# A minibinder against the response regulator UvrY

Target, UvrY from Gammaproteobacteria: MKILLVDDHAVVRQGYSSLLSAMLESCQILEASTGSEGFALWQQHAPDLIVLDIHLPDLTGLEVGRRIIERNSSARILFFSMYDELPMVQQALDVGALGYISKSGSPKVLLEAVTRVMQGKPYVEHELAMRLAMHRPVQEGGLPDVTPREFEIFVLLAKGMPPRDIAEHLCVSVKTVSNHTALLKSKLQVTSTAQFVHLAIQFGIIKLGEIQSGSVLSS

Starting binder, 90 residues: MFFFFFKGMDFDDDMREEVEEIYEEEFEKFKKRLKKLVEQFEKEMKEASKGSRRELLFFFLQMYEVNYYIFVMKFKKKVEKAEEKRKKKQ

Backbone model:
């Protein structure tokens, strides 16, 4: 497979090129340091995936992505950026990109995102997906009026984290987690952990591989 | 100790020697990647404006973590493959 990395910092390109080359089978990495160079290499080499920084010295990555999608609506674009402001993430997804991740995330996140986007599947990093879901208009069939705290609990429950561990993670009482869980069940019209997982997958908040083994919650 | 990397595995002397060889090989690759990373970081730092040096340091630390992750994951994968081969021979 061919992957095009576009980022104006050689340190970043070198690190991610090493990661992708080491962890992915039969991976050819092309590199560009500007948006114009990235677009030209995309046209010349037709890579299977472009990993595209939003902040480039000549063009925004968003503009590069728009030009690519205009020419090939099936192009696989994964944005990665230092910036996770919701308007920027929304614009990236509106361009037609399959994914958006933070440069501050773990190496595992980049590998997961590349793997999913190569399959033609969307990927948005967990914290960004949570923030997007909280700002979705109600009329679009998104998560109903769920508070930020309720959303955090929803995601952890869907990943299979036990209520006691959720309470410790969020620095609240187990009763507080239980109260928010009951409210979530009412708001989302669900009665079981399996229904929570289904909703989280349906909204693209988690994938099946993120579900913890043996974490069946009794509640 | 190798036990922390390989849950529930007890290595005989032959397997332990192979694991040590895999470790040394992957660690040398890690050092080589890190040397290149440091060289590139120093080059970019010389050209960086005062305002961009903090961002560049952040990227260096992130890419150090990336290189360490490569080392750990490649080491674990190679040891797991070696263990699997020995089970099939037995």
């Amino acid at each position: 497979m061919k992957i095009l990395l576009v980022d104006d910092h050689a340190v970043v390109r070198q690190g991610y090129s090493s990661l992708l080359s080491a962890m992915l089978e039969s991976c050819q990495i092309l590199e560009a340091s500007t948006g114009s160079e990235g677009f030209a290499l995309w046209q010349q080499h037709a890579p299977d995936l472009i990993v595209l920084d939003i902040h480039l010295p000549d063009l925004t990555g968003l503009e590069v992505g728009r030009r690519i999608i205009e020419r090939n609506s099936s192009a696989r674009i994964l944005f990665f950026s230092m910036y996770d402001e919701l308007p920027m993430v929304q614009q990236a997804l509106d361009v037609g990109a399959l994914g958006y991740i933070s440069k501050s995330g773990s190496p595992k996140v980049l590998l997961e995102a590349v793997t999913r986007v190569m399959q033609g599947k969307p990927y948005v990093e967990h914290e960004l997906a949570m923030r997007l879901a909280m700002h979705r208009p109600v009329q679009e069939g998104g998560l109903p009026d769920v508070t930020p705290r309720e959303f955090e609990i929803f995601v952890l429950l869907a990943k299979g984290m036990p209520p006691r561990d959720i309470a410790e993670h969020l620095c609240v009482s187990v009763k507080t987690v239980s109260n928010h869980t009951a409210l979530l069940k009412s708001k989302l019209q669900v009665t079981s952990t399996a229904q929570f997982v289904h909703l989280a997958i349906q909204f693209g908040i988690i994938k099946l591989g993120e579900i913890q083994s043996g974490s069946v919650l009794s509640s | 100790m190798f036990f922390f990397f390989f849950k529930g595995m007890d290595f005989d002397d032959d397997m332990r020697e192979e694991v040590e060889e895999i470790y040394e090989e992957e660690f040398e690759k890690f050092k080589k990647r890190l040397k290149k990373l440091v060289e590139q970081f120093e080059k970019e730092m010389k050209e960086a404006s005062k305002g961009s040096r903090r961002e560049l340091l952040f990227f260096f630390l992130q890419m150090y973590e990336v290189n360490y992750y490569i080392f750990v994951m490649k080491f674990k994968k190679k040891v797991e493959k070696a263990e699997e081969k020995r089970k099939k021979k037995q």

The site combined a helical target surface (Ala10 to Met23, with Pro107 and Lys108) and loops carrying His9, Met82 and Lys103 to Gly105. The binder met it with helices 2 and 3. All structures were computed, and every binding outcome was a prediction from a modeled interface, never a measurement.

## The two contact helices

The first mutant combined p.Leu37Val, p.Leu56Ile and p.Tyr69Val, and was predicted to bind far more weakly than the start. Leu37 had rested on target Val11, and Tyr69 on target Leu19, Pro107 and Lys108; Leu56 had been marginal. Shorter valines may have left gaps, but no reliable pose emerged to show it.

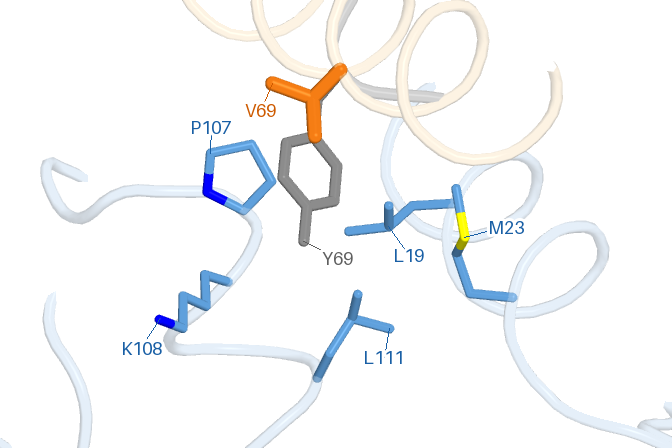
p.Tyr69Val, overlaid on the earlier pose near Leu19, Pro107 and Lys108, with the old side chain gray, the new orange and target residues blue. In every panel, a dashed line is a polar contact in that particular model; the text follows the consensus of the predictions, so the two can differ.

Together, p.Phe59Tyr, p.Tyr64Met and p.Tyr69Phe were predicted to enhance affinity. Tyr59 kept the ring's contacts with target His9, Val12, Met82 and Lys103, and added a hydrogen bond to Lys103. Phe69 gained target Leu111, a nonpolar neighbor suited to a ring without a hydroxyl. Position 64 made no lasting contact. No single substitution could be credited, but all three were carried forward.

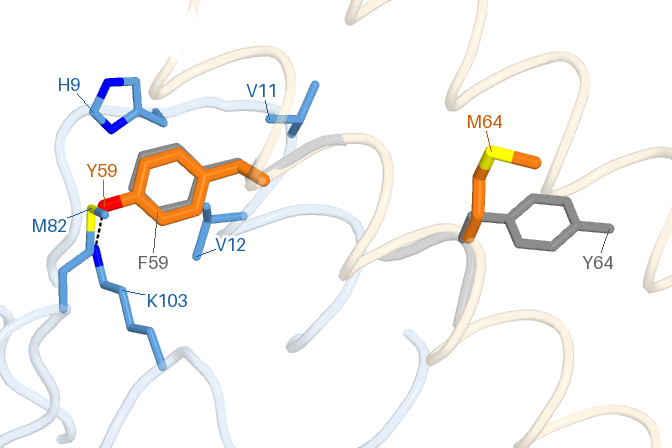
p.Phe59Tyr and p.Tyr64Met near target His9, Val12, Met82 and Lys103, with the old binder overlaid on the new pose.

Modeled binding with p.Lys36Asp, p.Leu37Tyr, p.Glu44Gln and p.Gly51Ala worsened sharply. Glu44 had hydrogen-bonded to the backbone of target Ala10 and Val11, and Gln44 did not. A carboxylate suits exposed backbone NH groups near the start of a helix, probably better than a neutral amide does. Tyr37 also left target Val11 for Gln14 and Gly15.

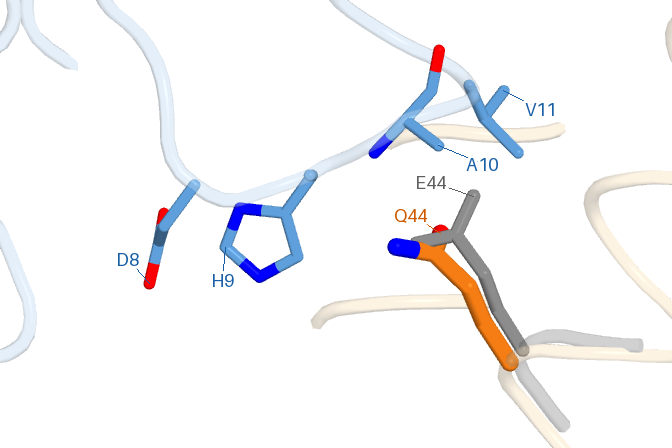
p.Glu44Gln beside target His9, Ala10 and Val11.

Compared with the best design so far, p.Leu56Ala, p.Phe58Trp, p.Phe69Leu and p.Lys74Leu produced much looser predicted binding. Trp58 lost target Ser104, Leu69 kept only target Pro107, and Leu74 moved from target Met23 to Ser18 and Leu19. The pose shifted, pulling binder Leu37 and Gln40 off target Val11.

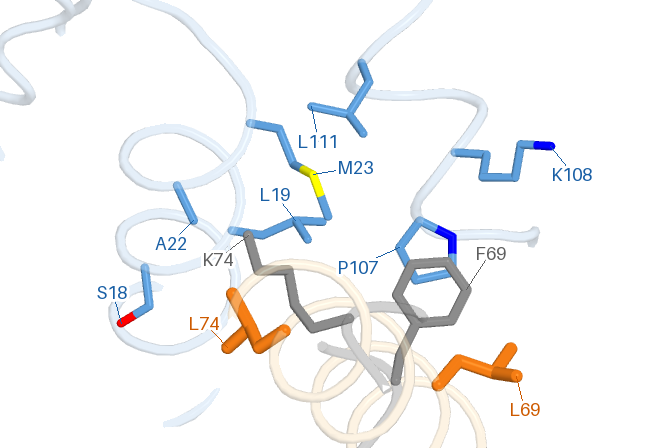
p.Phe69Leu and p.Lys74Leu among target Ser18, Leu19, Met23 and Pro107.

## Around target His9, Val12 and Gln14

The mutant with p.Gln40Ala, p.Tyr59Trp and p.Phe69Ser was expected to bind about as well as the best design so far, which was retained. Ala40 still touched target Ala10 and Val11, and Trp59 kept the tyrosine's packing partners without its hydrogen bond. Ser69 only grazed target Pro107, so a ring there seemed dispensable, perhaps because binder helix 2 gained contacts with target Gln14 and Ser18.

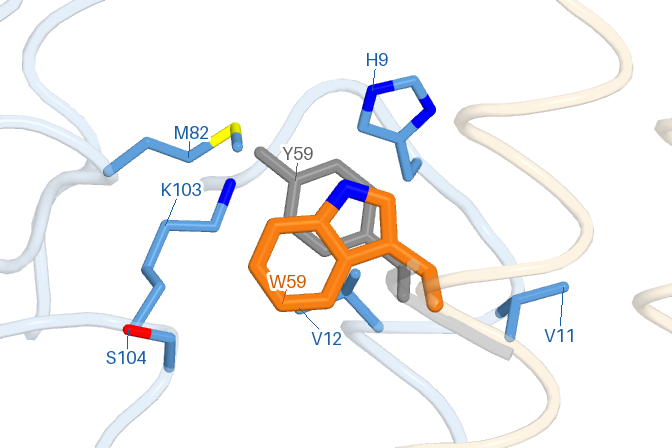
p.Tyr59Trp against target His9, Val12, Met82 and Lys103.

The combination p.Lys36Glu, p.Gln40Thr and p.Met63Ala was roughly neutral for computed affinity and was not kept. Thr40 added a hydrogen bond to target Gln14, which Glu36 only brushed. Ala63 gave up methionine's packing on target Val12, Gly15 and Tyr16. A gain and a loss may have canceled.

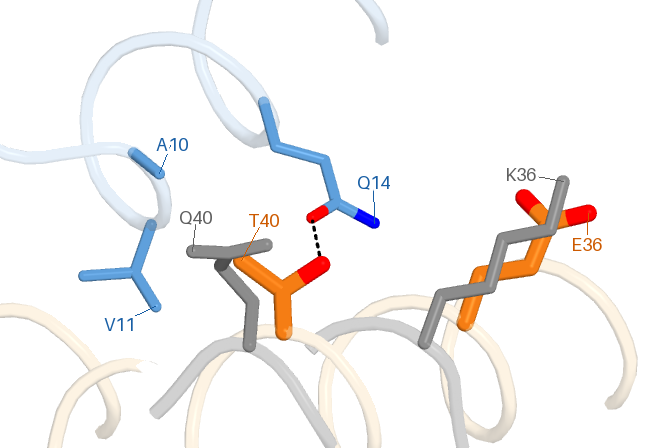
p.Gln40Thr and p.Lys36Glu beside target Ala10, Val11 and Gln14.

Predicted binding with p.Glu55Met, p.Tyr59Lys and p.Met63Glu fell steeply, and the mutant could not be placed with confidence. Glu55 had touched target Met82, while Tyr59 and Met63 had covered target Val12. Burying charges on that nonpolar patch would plausibly have been costly.

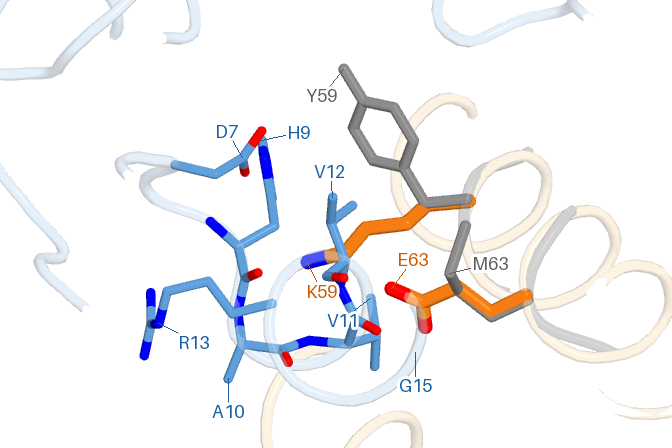
p.Tyr59Lys and p.Met63Glu, overlaid on the earlier pose near target His9, Val12 and Gly15.

The substitutions p.Lys36Ala, p.Glu55Arg and p.Gln62Asn produced looser modeled binding. Gln62 had hydrogen-bonded to the backbone of target Lys103; asparagine, one carbon shorter, apparently could not reach. Arg55 also lost target Met82, while position 36 stayed peripheral.

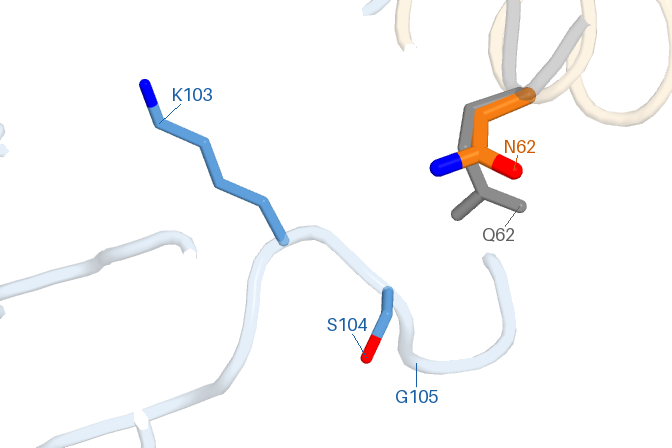
p.Gln62Asn beside target Lys103, Ser104 and Gly105.

With p.Gln40Arg, p.Ser49His and p.Met73Ile, the binder was predicted to bind much more weakly. Ile73 kept target Met23 and added Ala22, and His49 stayed clear. Arg40 lost target Ala10, as did binder Glu44, backbone hydrogen bond included. The long, positive arginine may have disturbed its acidic neighbor.

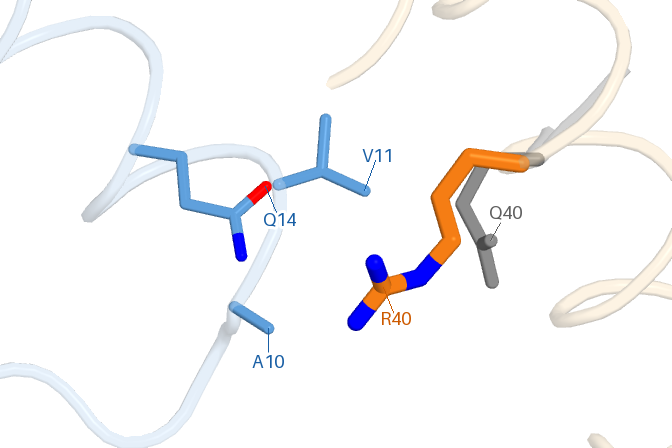
p.Gln40Arg near target Ala10, Val11 and Gln14, with the old binder overlaid on the new pose.

## Along helix 3 and across to helix 2

Jointly, p.Glu44Ile, p.Tyr59Ser and p.Val66Ile greatly reduced predicted affinity. Ile44 had no side-chain group to form the hydrogen bonds to the target backbone, and little Ser59 scarcely reached target Val12. Ile66 exchanged target Leu19 for Gly15. The binder shifted, probably because two anchors had gone at once.

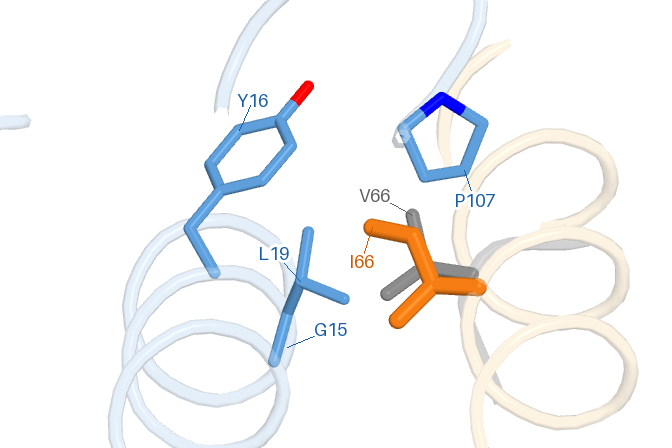
p.Val66Ile among target Gly15, Tyr16, Leu19 and Pro107.

Computed binding with p.Glu55Arg, p.Tyr59His and p.Ile70Arg worsened greatly. His59 kept target His9 and Val12 but lost Met82 and Lys103, suggesting that its smaller, polar ring covered too little. Arg55 again lost target Met82. Arg70 hydrogen-bonded to target Ser18 but gave up Met23, and binder Glu44 lost its bond to target Ala10.

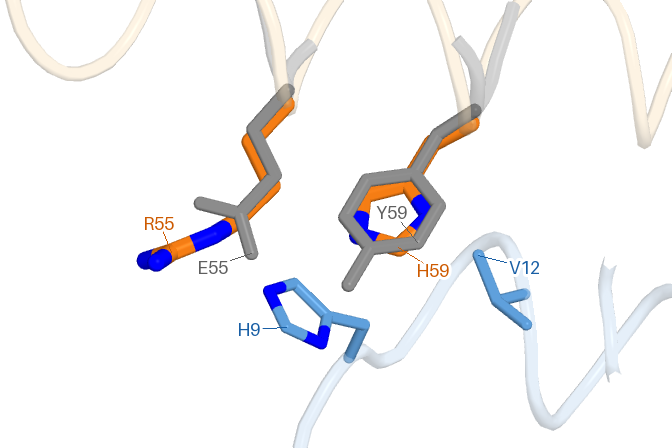
p.Tyr59His and p.Glu55Arg near target His9 and Val12, with the old binder overlaid on the new pose.

Against the best design so far, p.Met1Ser, p.Lys36Glu, p.Gln40Thr and p.Ser49Asp produced tighter predicted binding, and all four were carried forward. Thr40 kept target Ala10 and Val11 and again hydrogen-bonded to Gln14, which now also bonded to the backbone of binder Glu36. Positions 1 and 49 made no stable contact. Keeping Met63 may have let the pair at 36 and 40 pay off this time, though no mutant isolated that effect.

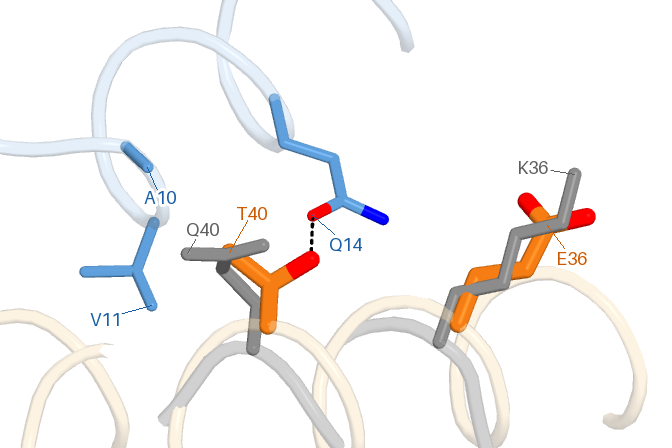
p.Gln40Thr and p.Lys36Glu with target Ala10, Val11 and Gln14.

The mutant bearing p.Glu44Leu, p.Val66Leu and p.Ile70Val was expected to bind far more weakly, and its placement was uncertain. Leucine could not reproduce the hydrogen bonds of Glu44. Val66 and Ile70 had both lain against target Leu19, so reshaping them may also have spoiled the fit.

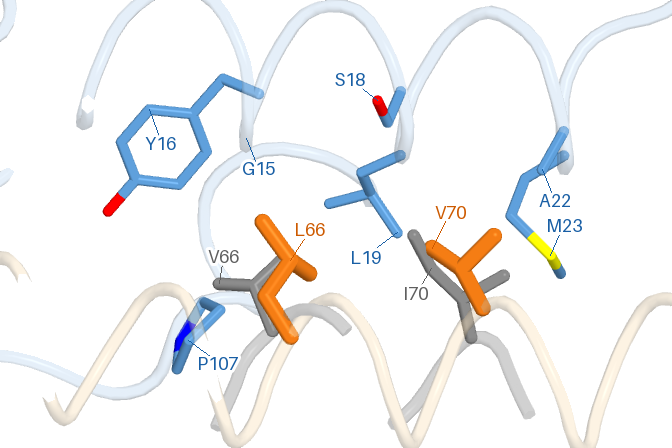
p.Val66Leu and p.Ile70Val beside target Leu19, Met23 and Pro107.

The set p.Phe41Leu, p.Tyr59Glu, p.Met63Phe and p.Phe69Thr cut modeled affinity heavily and yielded no dependable pose. Glu59 replaced a well-packed ring with a charge, and rigid Phe63 may have crowded target Gly15 where flexible methionine had fitted. Phe41 had hardly touched the target, and serine had earlier been tolerated at 69, making those positions less likely causes.

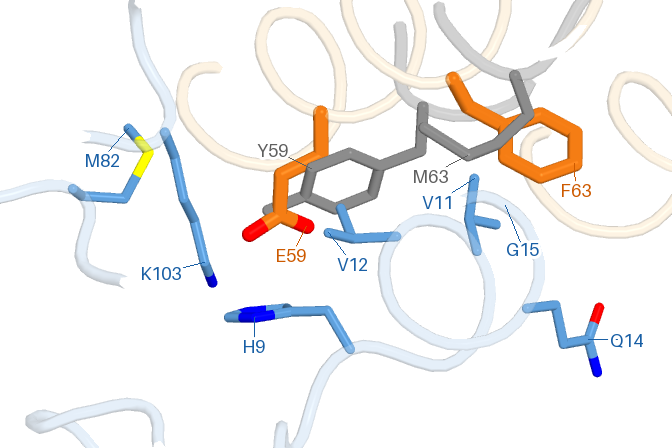
p.Tyr59Glu and p.Met63Phe near target Val12, Gly15, Met82 and Lys103.

Predicted binding with p.Val19Ala, p.Lys50Gly and p.Tyr59Asn worsened. Binder positions 19 and 50 lay off the interface, which pointed toward Asn59, although effects on the fold remained possible. It hydrogen-bonded to target His9 and kept Val12, but lost Met82 and Lys103. The new bond apparently did not replace the ring's packing.

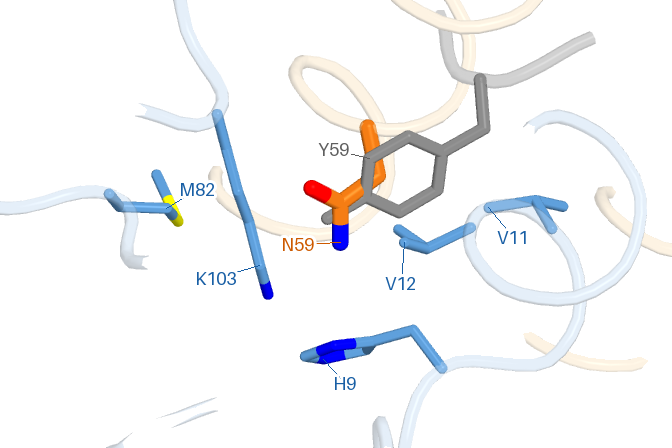
p.Tyr59Asn among target His9, Val12, Met82 and Lys103.

Introducing p.Arg33Lys, p.Thr40Arg, p.Glu44Lys and p.Ile70Leu produced far looser predicted binding, with no trustworthy pose. Arg33 had been marginal, Thr40 had bonded to target Gln14, and Ile70 had covered target Ser18, Leu19 and Met23. Lys44 reversed the charge facing the backbone of target Ala10 and Val11, a likely mismatch.

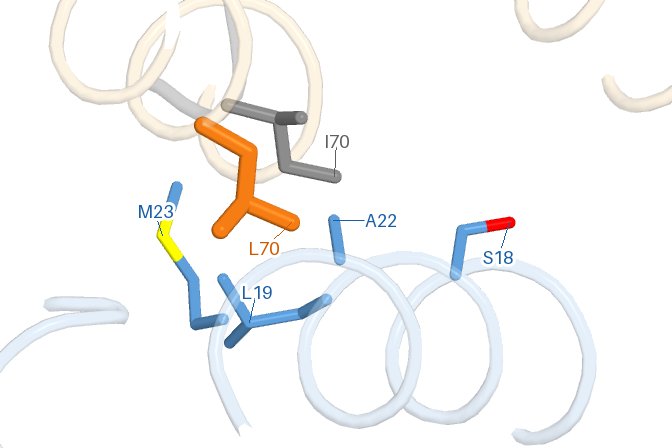
p.Ile70Leu, overlaid on the earlier pose near target Ser18, Leu19 and Met23.

## What the target favored

The best design overall carried p.Met1Ser, p.Lys36Glu, p.Gln40Thr, p.Ser49Asp, p.Phe59Tyr, p.Tyr64Met and p.Tyr69Phe. It had a confidently modeled interface and was predicted to bind far better than the start.

Final binder: SFFFFFKGMDFDDDMREEVEEIYEEEFEKFKKRLKELVETFEKEMKEADKGSRRELLFYFLQMMEVNYFIFVMKFKKKVEKAEEKRKKKQ

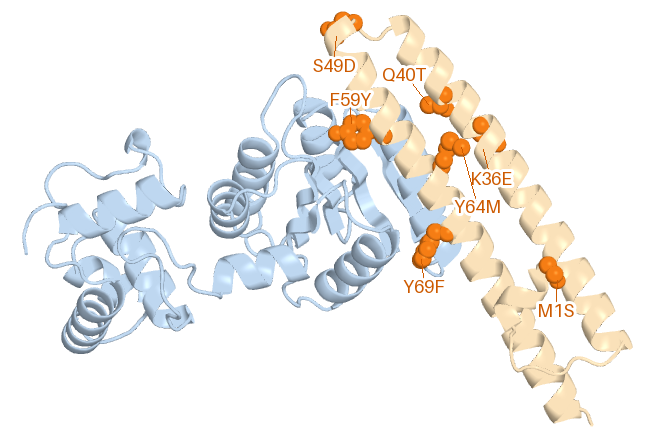
The final complex, with the target pale blue, the binder pale orange and side chains that differ from the start as orange spheres.

On binder helix 2, the predictions favored Glu44 against the backbone of target Ala10 and Val11, Leu37 on Val11, and a compact Thr40 bonding to Gln14, alongside Glu36.

On helix 3, they favored a large aromatic at 59, between target His9, Val12, Met82 and Lys103. Packing seemed to matter most there, since the tyrosine's hydrogen bond was absent from the final model. They also favored glutamine's reach at 62 toward the target's Lys103 to Gly105 loop, and nonpolar Met63, Val66 and Ile70 along the target helix from Val12 to Met23. Phe69 extended that packing to target Leu111 but appeared more replaceable.

Since substitutions always came in groups, these preferences remained inferences. The predictions argued against replacing Glu44, placing arginine at 40, putting small or charged residues at 59, shortening Gln62, and adding charge or bulk at 63.